Student: How can a small helical protein grip a site that mixes water-shy side chains with acidic and basic ones? The target is a TetR family transcriptional regulator from Rhodococcus pyridinivorans.

Target sequence: MCRAAELTERYFYESFTDRDTFVREVYDHVADRARDALTEAVLSAPTLGRAEAAVRAFVELMVDDPAKGRVLLLAPLREPTISRRGIELAPAFVALVRDQLPPGGDEGQRHMVAVGAVGALTSLFMRYLEGDLAVSRDTLVRHCVALVEDAGRAACLQGDQGGDPSGRG

Starting 76-residue binder: MSEEDILKILLDLLKENPQKAFKILMRHADKTDAFSPDELRQIFKIMSSPIPDKEKVEELKKIFEKVIEERKKAAQ

Co-folded model of the target and the binder:
């Protein structure tokens, strides 16, 4: 009985209108497309060019097609069902970034670096789509590429620091 | 999420993966307010037709482009 309010709320969400289900299906499609585009870009690029390839693929898909960008990045701010779904899908995007970081180092550090990079990129793309950034498309791309590459260096330096600075031996 | 953005995404999906677009439309289109009864009738008629998927895509594209334009004008 003490959980009756939560059960009623859950039943209400499961009885959401067909529009909400439709919107979620559209969101899932855009998220899948983004994940596939990023994966394809990374697999097709040499290791040293993967950050640039991923950023350019995402910009082409989401920024050059603002409808997809608004659905993936802005709809979660206004749609409770999409917000929850976005939280559920975020780990897949974090994993894509984490898997591209230089090998070695602590797994926890690599995870934190990937989470931070995804968060920073998300914020930049959201601001750009909303017109809050007065920069060119090329400037946005270069900054995002540098951000991902800097994150990769941070993960690598943590590992090197553990092994390298002791050369005074 | 605007209806215009949704329709644009479905239009692109029609070009990229028609079967996924058909699945979404068949499951949900008649259960939402996104399409008028006439639009729904046209969509389902095309999807059930014995024509190649490429031709279905072209016919649905025409309908979606018209609907997108009409929704855009109504939102102004």
């Amino acid at each position: 009985m003490c959980r009756a309010a939560e059960l009623t709320e859950r039943y209400f969400y499961e009885s959401f209108t067909d529009r909400d289900t439709f919107v979620r299906e559209v969101y899932d499609h855009v998220a899948d497309r983004a994940r596939d585009a990023l994966t394809e870009a990374v697999l097709s690029a040499p290791t040293l060019g993967r950050a640039e390839a991923a950023v350019r693929a995402f910009v082409e898909l989401m920024v050059d097609d603002p409808a997809k960008g608004r659905v993936l990045l802005l709809a979660p701010l206004r749609e409770p069902t999409i917000s929850r779904r976005g939280i559920e899908l975020a780990p897949a995007f974090v994993a894509l970034v984490r898997d591209q970081l230089p090998p070695g180092g602590d797994e926890g550090q690599r995870h934190m670096v990937a989470v931070g990079a995804v968060g920073a990129l998300t914020s930049l793309f959201m601001r750009y789509l909303e017109g809050d950034l007065a920069v060119s498309r090329d400037t946005l791309v270069r900054h995002c590429v540098a951000l991902v590459e800097d994150a990769g260096r941070a993960a690598c330096l943590q590992g090197d620091q553990g092994g390298d600075p002791s050369g005074r031996g | 999420m605007s209806e215009e953005d949704i329709l644009k995404i479905l239009l692109d999906l029609l070009k990229e993966n028609p079967q996924k677009a058909f699945k979404i439309l068949m499951r949900h289109a008649d259960k939402t307010d996104a399409f008028s009864p006439d639009e729904l009738r046209q969509i389902f008629k095309i999807m059930s037709s014995p024509i190649p998927d490429k031709e279905k895509v072209e016919e649905l594209k025409k309908i979606f482009e018209k609907v997108i334009e009409e929704r855009k004008k109504a939102a102004q």

Tutor: Generally, by covering nonpolar surface without stranding charges away from water. Every structure and binding outcome here is computed, with none measured. The starting design has no reliably predicted docking position.

Student: How would you describe the impact of the binder mutation I6F on binding?

Tutor: Negative, the prediction says. This puts a bulky ring on helix 1, but neither version docks convincingly, so contacts cannot explain it.

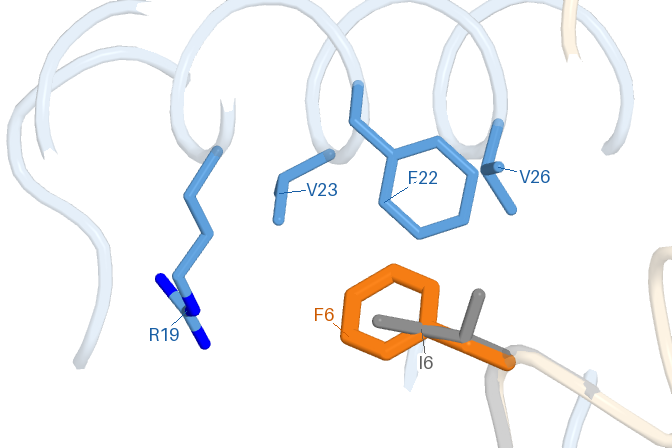
I6F near target R19, F22, V23 and V26, with the old side chain gray, the new one orange and target residues blue. The close-ups each come from a single predicted structure, whose polar contacts are dashed; the description keeps to bonds found in a majority of the models.

Student: Does T32S hold the target more firmly than the starting design?

Tutor: No, about as firmly in the model. The smaller serine on helix 2 touches target F22, but the starting design stays.

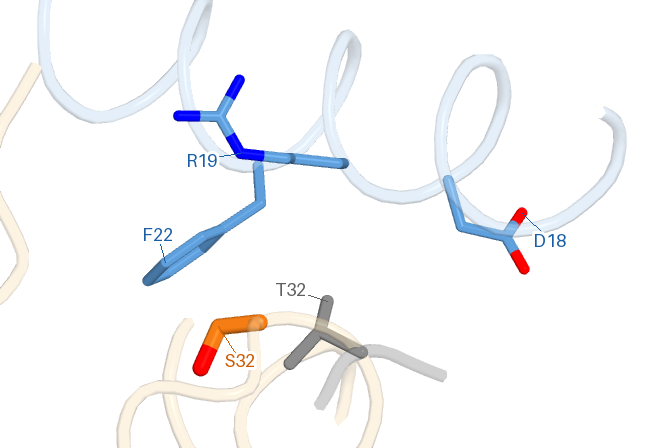
T32S beside target D18, R19 and F22.

Student: Is binding lower or higher after L10F+K20Y+R27Y?

Tutor: Lower, as computed. Aromatic rings replace a helix 1 leucine and two positive residues on helix 2. Docking remains uncertain, and no single mutation can be blamed.

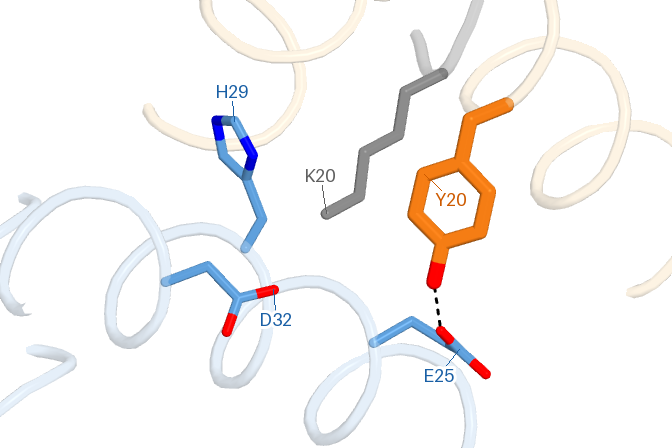
K20Y with target E25, H29 and D32.

Student: Tell me whether I24H binds better or worse.

Tutor: Worse, by prediction. Helix 2 trades a hydrocarbon for a more polar ring, with no dependable contacts to show why that matters.

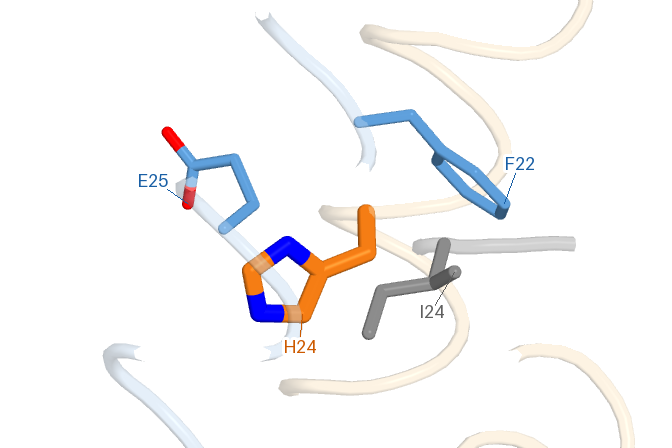
I24H near target F22 and E25.

Student: How should D12E rank against the starting design?

Tutor: Below it in predicted binding. The helix 1 acid keeps its charge and grows by one carbon, but docking is too uncertain for an explanation.

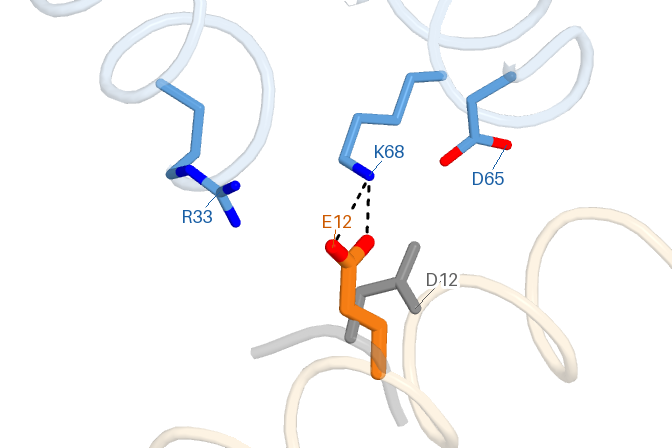
D12E with target R33, D65 and K68.

Student: What impact does E16K+I24L+T32S have?

Tutor: A positive one, computationally, and this becomes the best design so far. The binder now has a defined position: L24 on helix 2 lies against target F22 and E25, and S32 also meets F22. K16 on helix 1 touches target R33, although both are positive. T32S alone made little difference, so the gain probably involves one or both of the others.

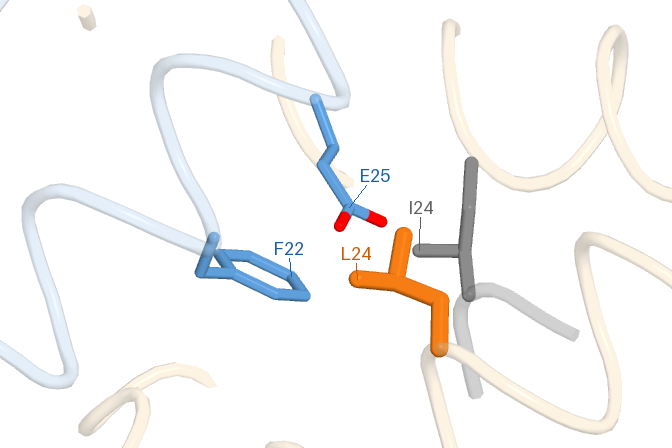
I24L beside target F22 and E25.

Student: I'm curious whether M1I grips more firmly than that design.

Tutor: No, the predicted grip is about equal. At the binder's tip, methionine reaches target V23, V26, V71 and A75, with a backbone hydrogen bond to E79. Isoleucine keeps only A75, and binder I9 loses target V71. Those losses cost surprisingly little, but M1 stays.

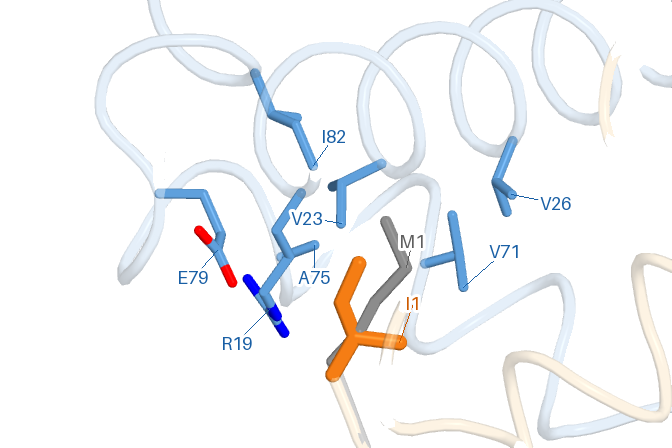
M1I amid target V23, V26, V71, A75 and E79.

Student: Is binding lower or higher with I6Q+L13Q?

Tutor: Far lower, in the prediction. On helix 1, I6 rests against target F22 and L13 against target H29. With two polar amides there, the binder no longer docks reliably. Lost hydrophobic contact is a plausible cause, though either mutation could dominate.

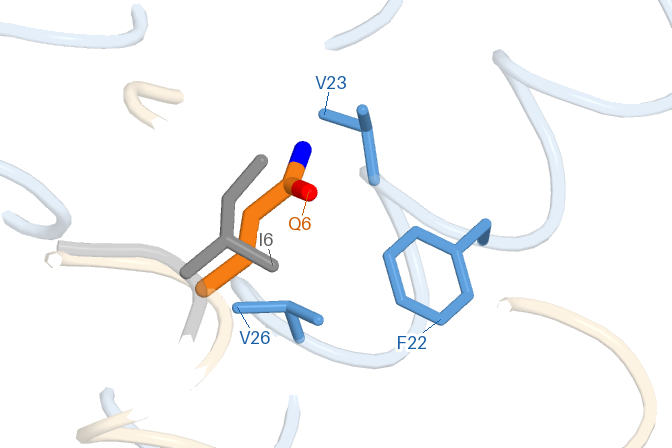
I6Q, overlaid on the earlier design's pose, near target F22, V23 and V26.

Student: Does I9V bind better or worse?

Tutor: Neither; modelled binding looks about equal. I9 on helix 1 nestles among target V26, V30, A67, K68 and V71. The shorter valine keeps only the three target valines, which suggests they supply the contact that counts. I9 is retained.

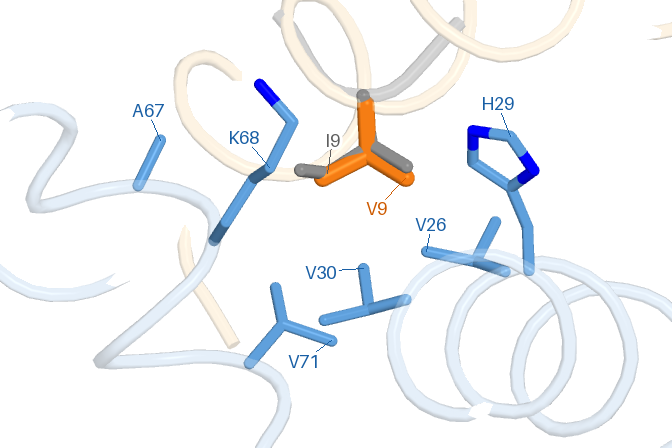
I9V among target V26, V30, A67, K68 and V71.

Student: Where does I63L rank against the best design so far?

Tutor: Above it in predicted binding, so it is carried forward. Neither residue at this helix 4 position makes lasting contact with the target. Elsewhere, binder D33 gains a salt bridge to target R19, perhaps through a shift in how the helices fit together.

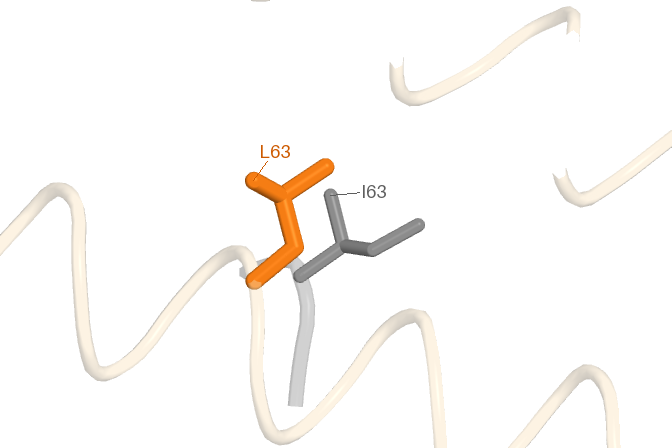
I63L, with no target residue close enough to draw.

Student: How would you describe the impact of V67A?

Tutor: Positive, the model says, and it is kept. This helix 4 position also makes no steady target contact, yet binder M1 gains contact with target V23, and binder L13 forms a backbone hydrogen bond with target H29. The smaller side chain may let helix 1 settle differently.

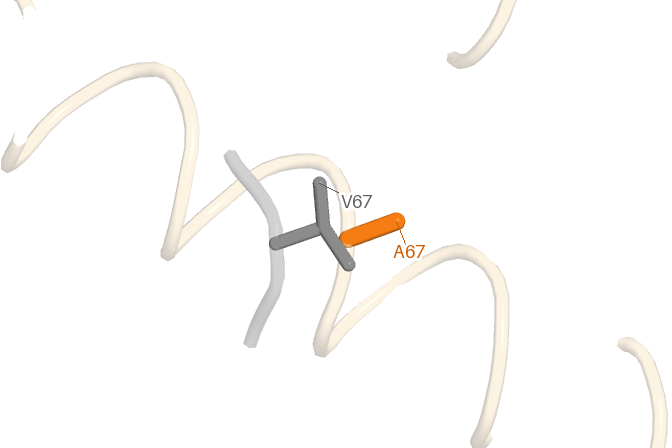
V67A, with no target residue near enough to show.

Student: Does L13M hold the target more firmly?

Tutor: Yes, as predicted, making it the best design so far. Methionine still lies against target H29, though the backbone hydrogen bond goes. Binder K20 also switches its salt bridge from target E25 to D32. A flexible, unbranched hydrophobe may fit the histidine ring more comfortably.

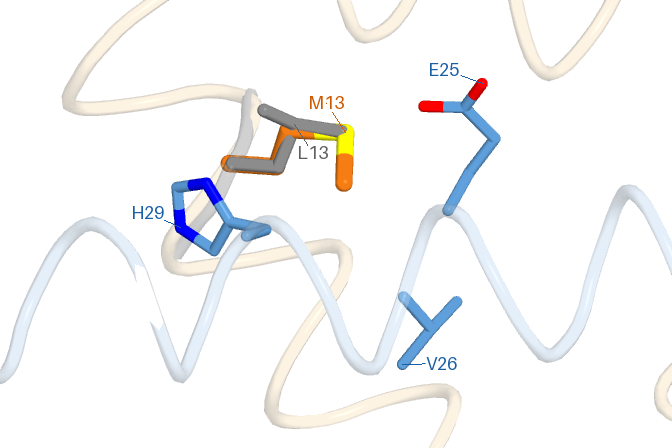
L13M beside target E25, V26 and H29.

Student: Is binding lower or higher after I9E?

Tutor: Much lower, by computation. Isoleucine's contacts with target V26, V30, A67, K68 and V71 give way to uncertain docking. Since valine was tolerated, the likely problem is burying a carboxylate in a mostly nonpolar pocket, even with K68 nearby.

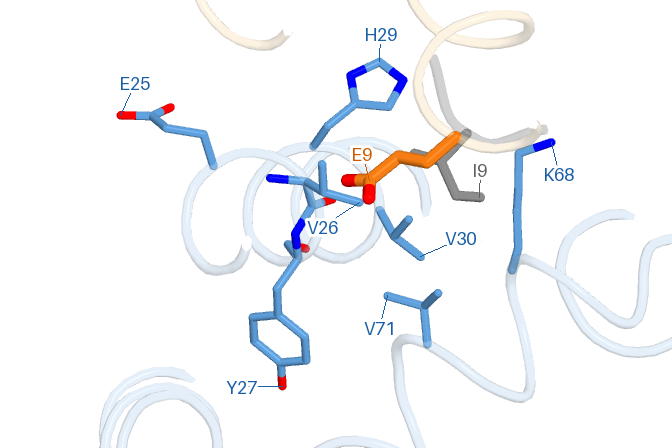
I9E, overlaid on the earlier design's pose, among target V26, V30, K68 and V71.

Student: Tell me whether D5E+K16E+H28L binds better or worse.

Tutor: Worse, in the model. On helix 1, D5 touches target A67 and forms a salt bridge with R70, whereas E5 only meets V71. On helix 2, L28 keeps target T21 and F22 and adds D18, but lacks histidine's hydrogen bond to the S15 backbone.

E16 turns the like-charge pairing with target R33 into a salt bridge. Binder R27 and K31 gain bridges to target E25 and D18, while K20 loses its bridge to D32. The lost polar contacts may outweigh the gains, but the mutations cannot be judged separately.

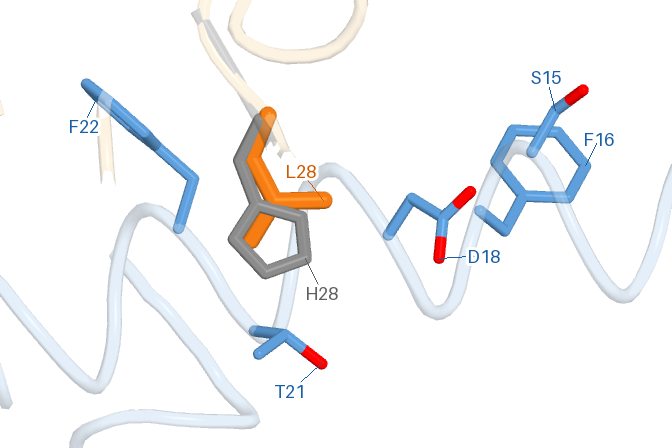
H28L with target S15, D18, T21 and F22.

Student: How should K23R+A34V be ranked?

Tutor: Above the best design so far in predicted binding, and both mutations are kept. Position 23 on helix 2 has no steady target contact either way. In the following loop, V34 reaches target F22, which alanine does not, and binder K31 gains a salt bridge to target D18. Extra cover for the ring is a plausible benefit, though R23 could contribute.

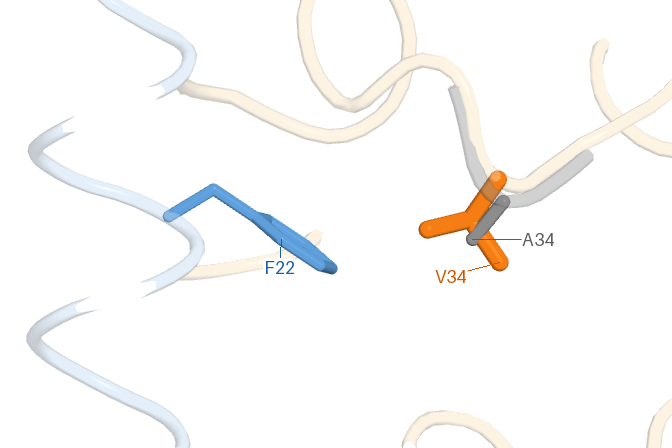
A34V beside target F22, with the old binder overlaid on the new pose.

Student: And the impact of L24E?

Tutor: Strongly negative, as predicted. Glutamate still touches target F22 and E25, but it puts a charge against the ring and probably repels E25. Histidine also fared worse here earlier, consistent with a preference for hydrocarbon. L24 stays.

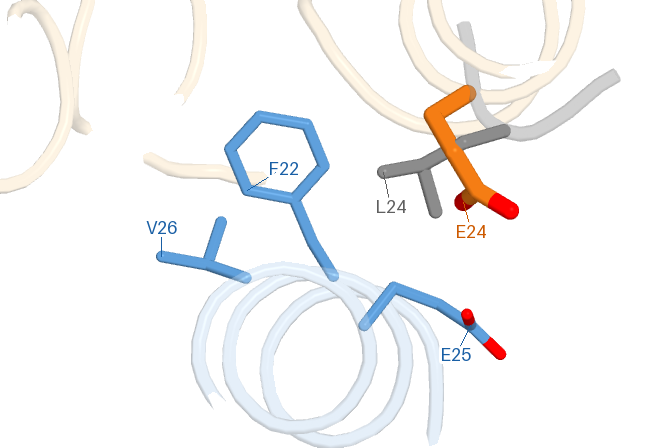
L24E next to target F22, E25 and V26.

Student: Which design is best overall?

Tutor: The one carrying L13M+E16K+K23R+I24L+T32S+A34V+I63L+V67A. Its interface is confidently modelled, and its predicted binding is far better than the start's.

Final sequence: MSEEDILKILLDMLKKNPQKAFRLLMRHADKSDVFSPDELRQIFKIMSSPIPDKEKVEELKKLFEKAIEERKKAAQ

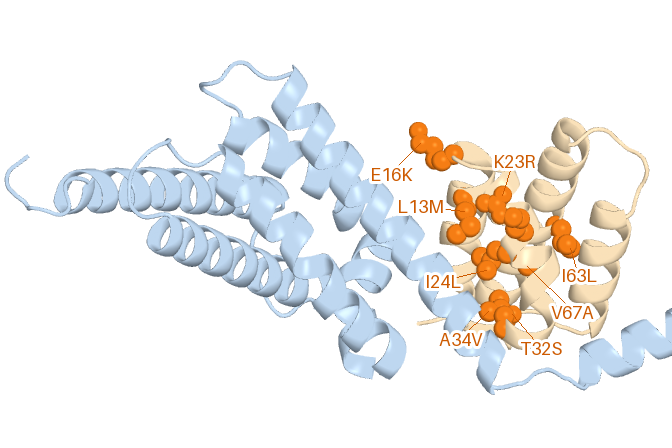
The whole final complex, with the target pale blue, the binder pale orange and side chains that differ from the start as orange spheres.

Student: So what does this target want from a binder?

Tutor: The predictions favor two mainly hydrophobic contacts. One is a branched nonpolar side chain at binder position 9, set among target V26, V30 and V71. The other surrounds target F22 with binder L10, L24, H28, S32, V34 and F35. Nearby, methionine at binder position 13 suits target H29.

Salt bridges border these patches: binder D5 with target R70, binder D12 with target R33 and K68, and binder K31 with target D18. Their individual worth is uncertain, and adding bridges does not guarantee a predicted gain. Helix 4 mutations can also help without touching the target.

Above all, the predictions favor avoiding glutamate at binder positions 9 and 24, and avoiding glutamine at 6 and 13 together.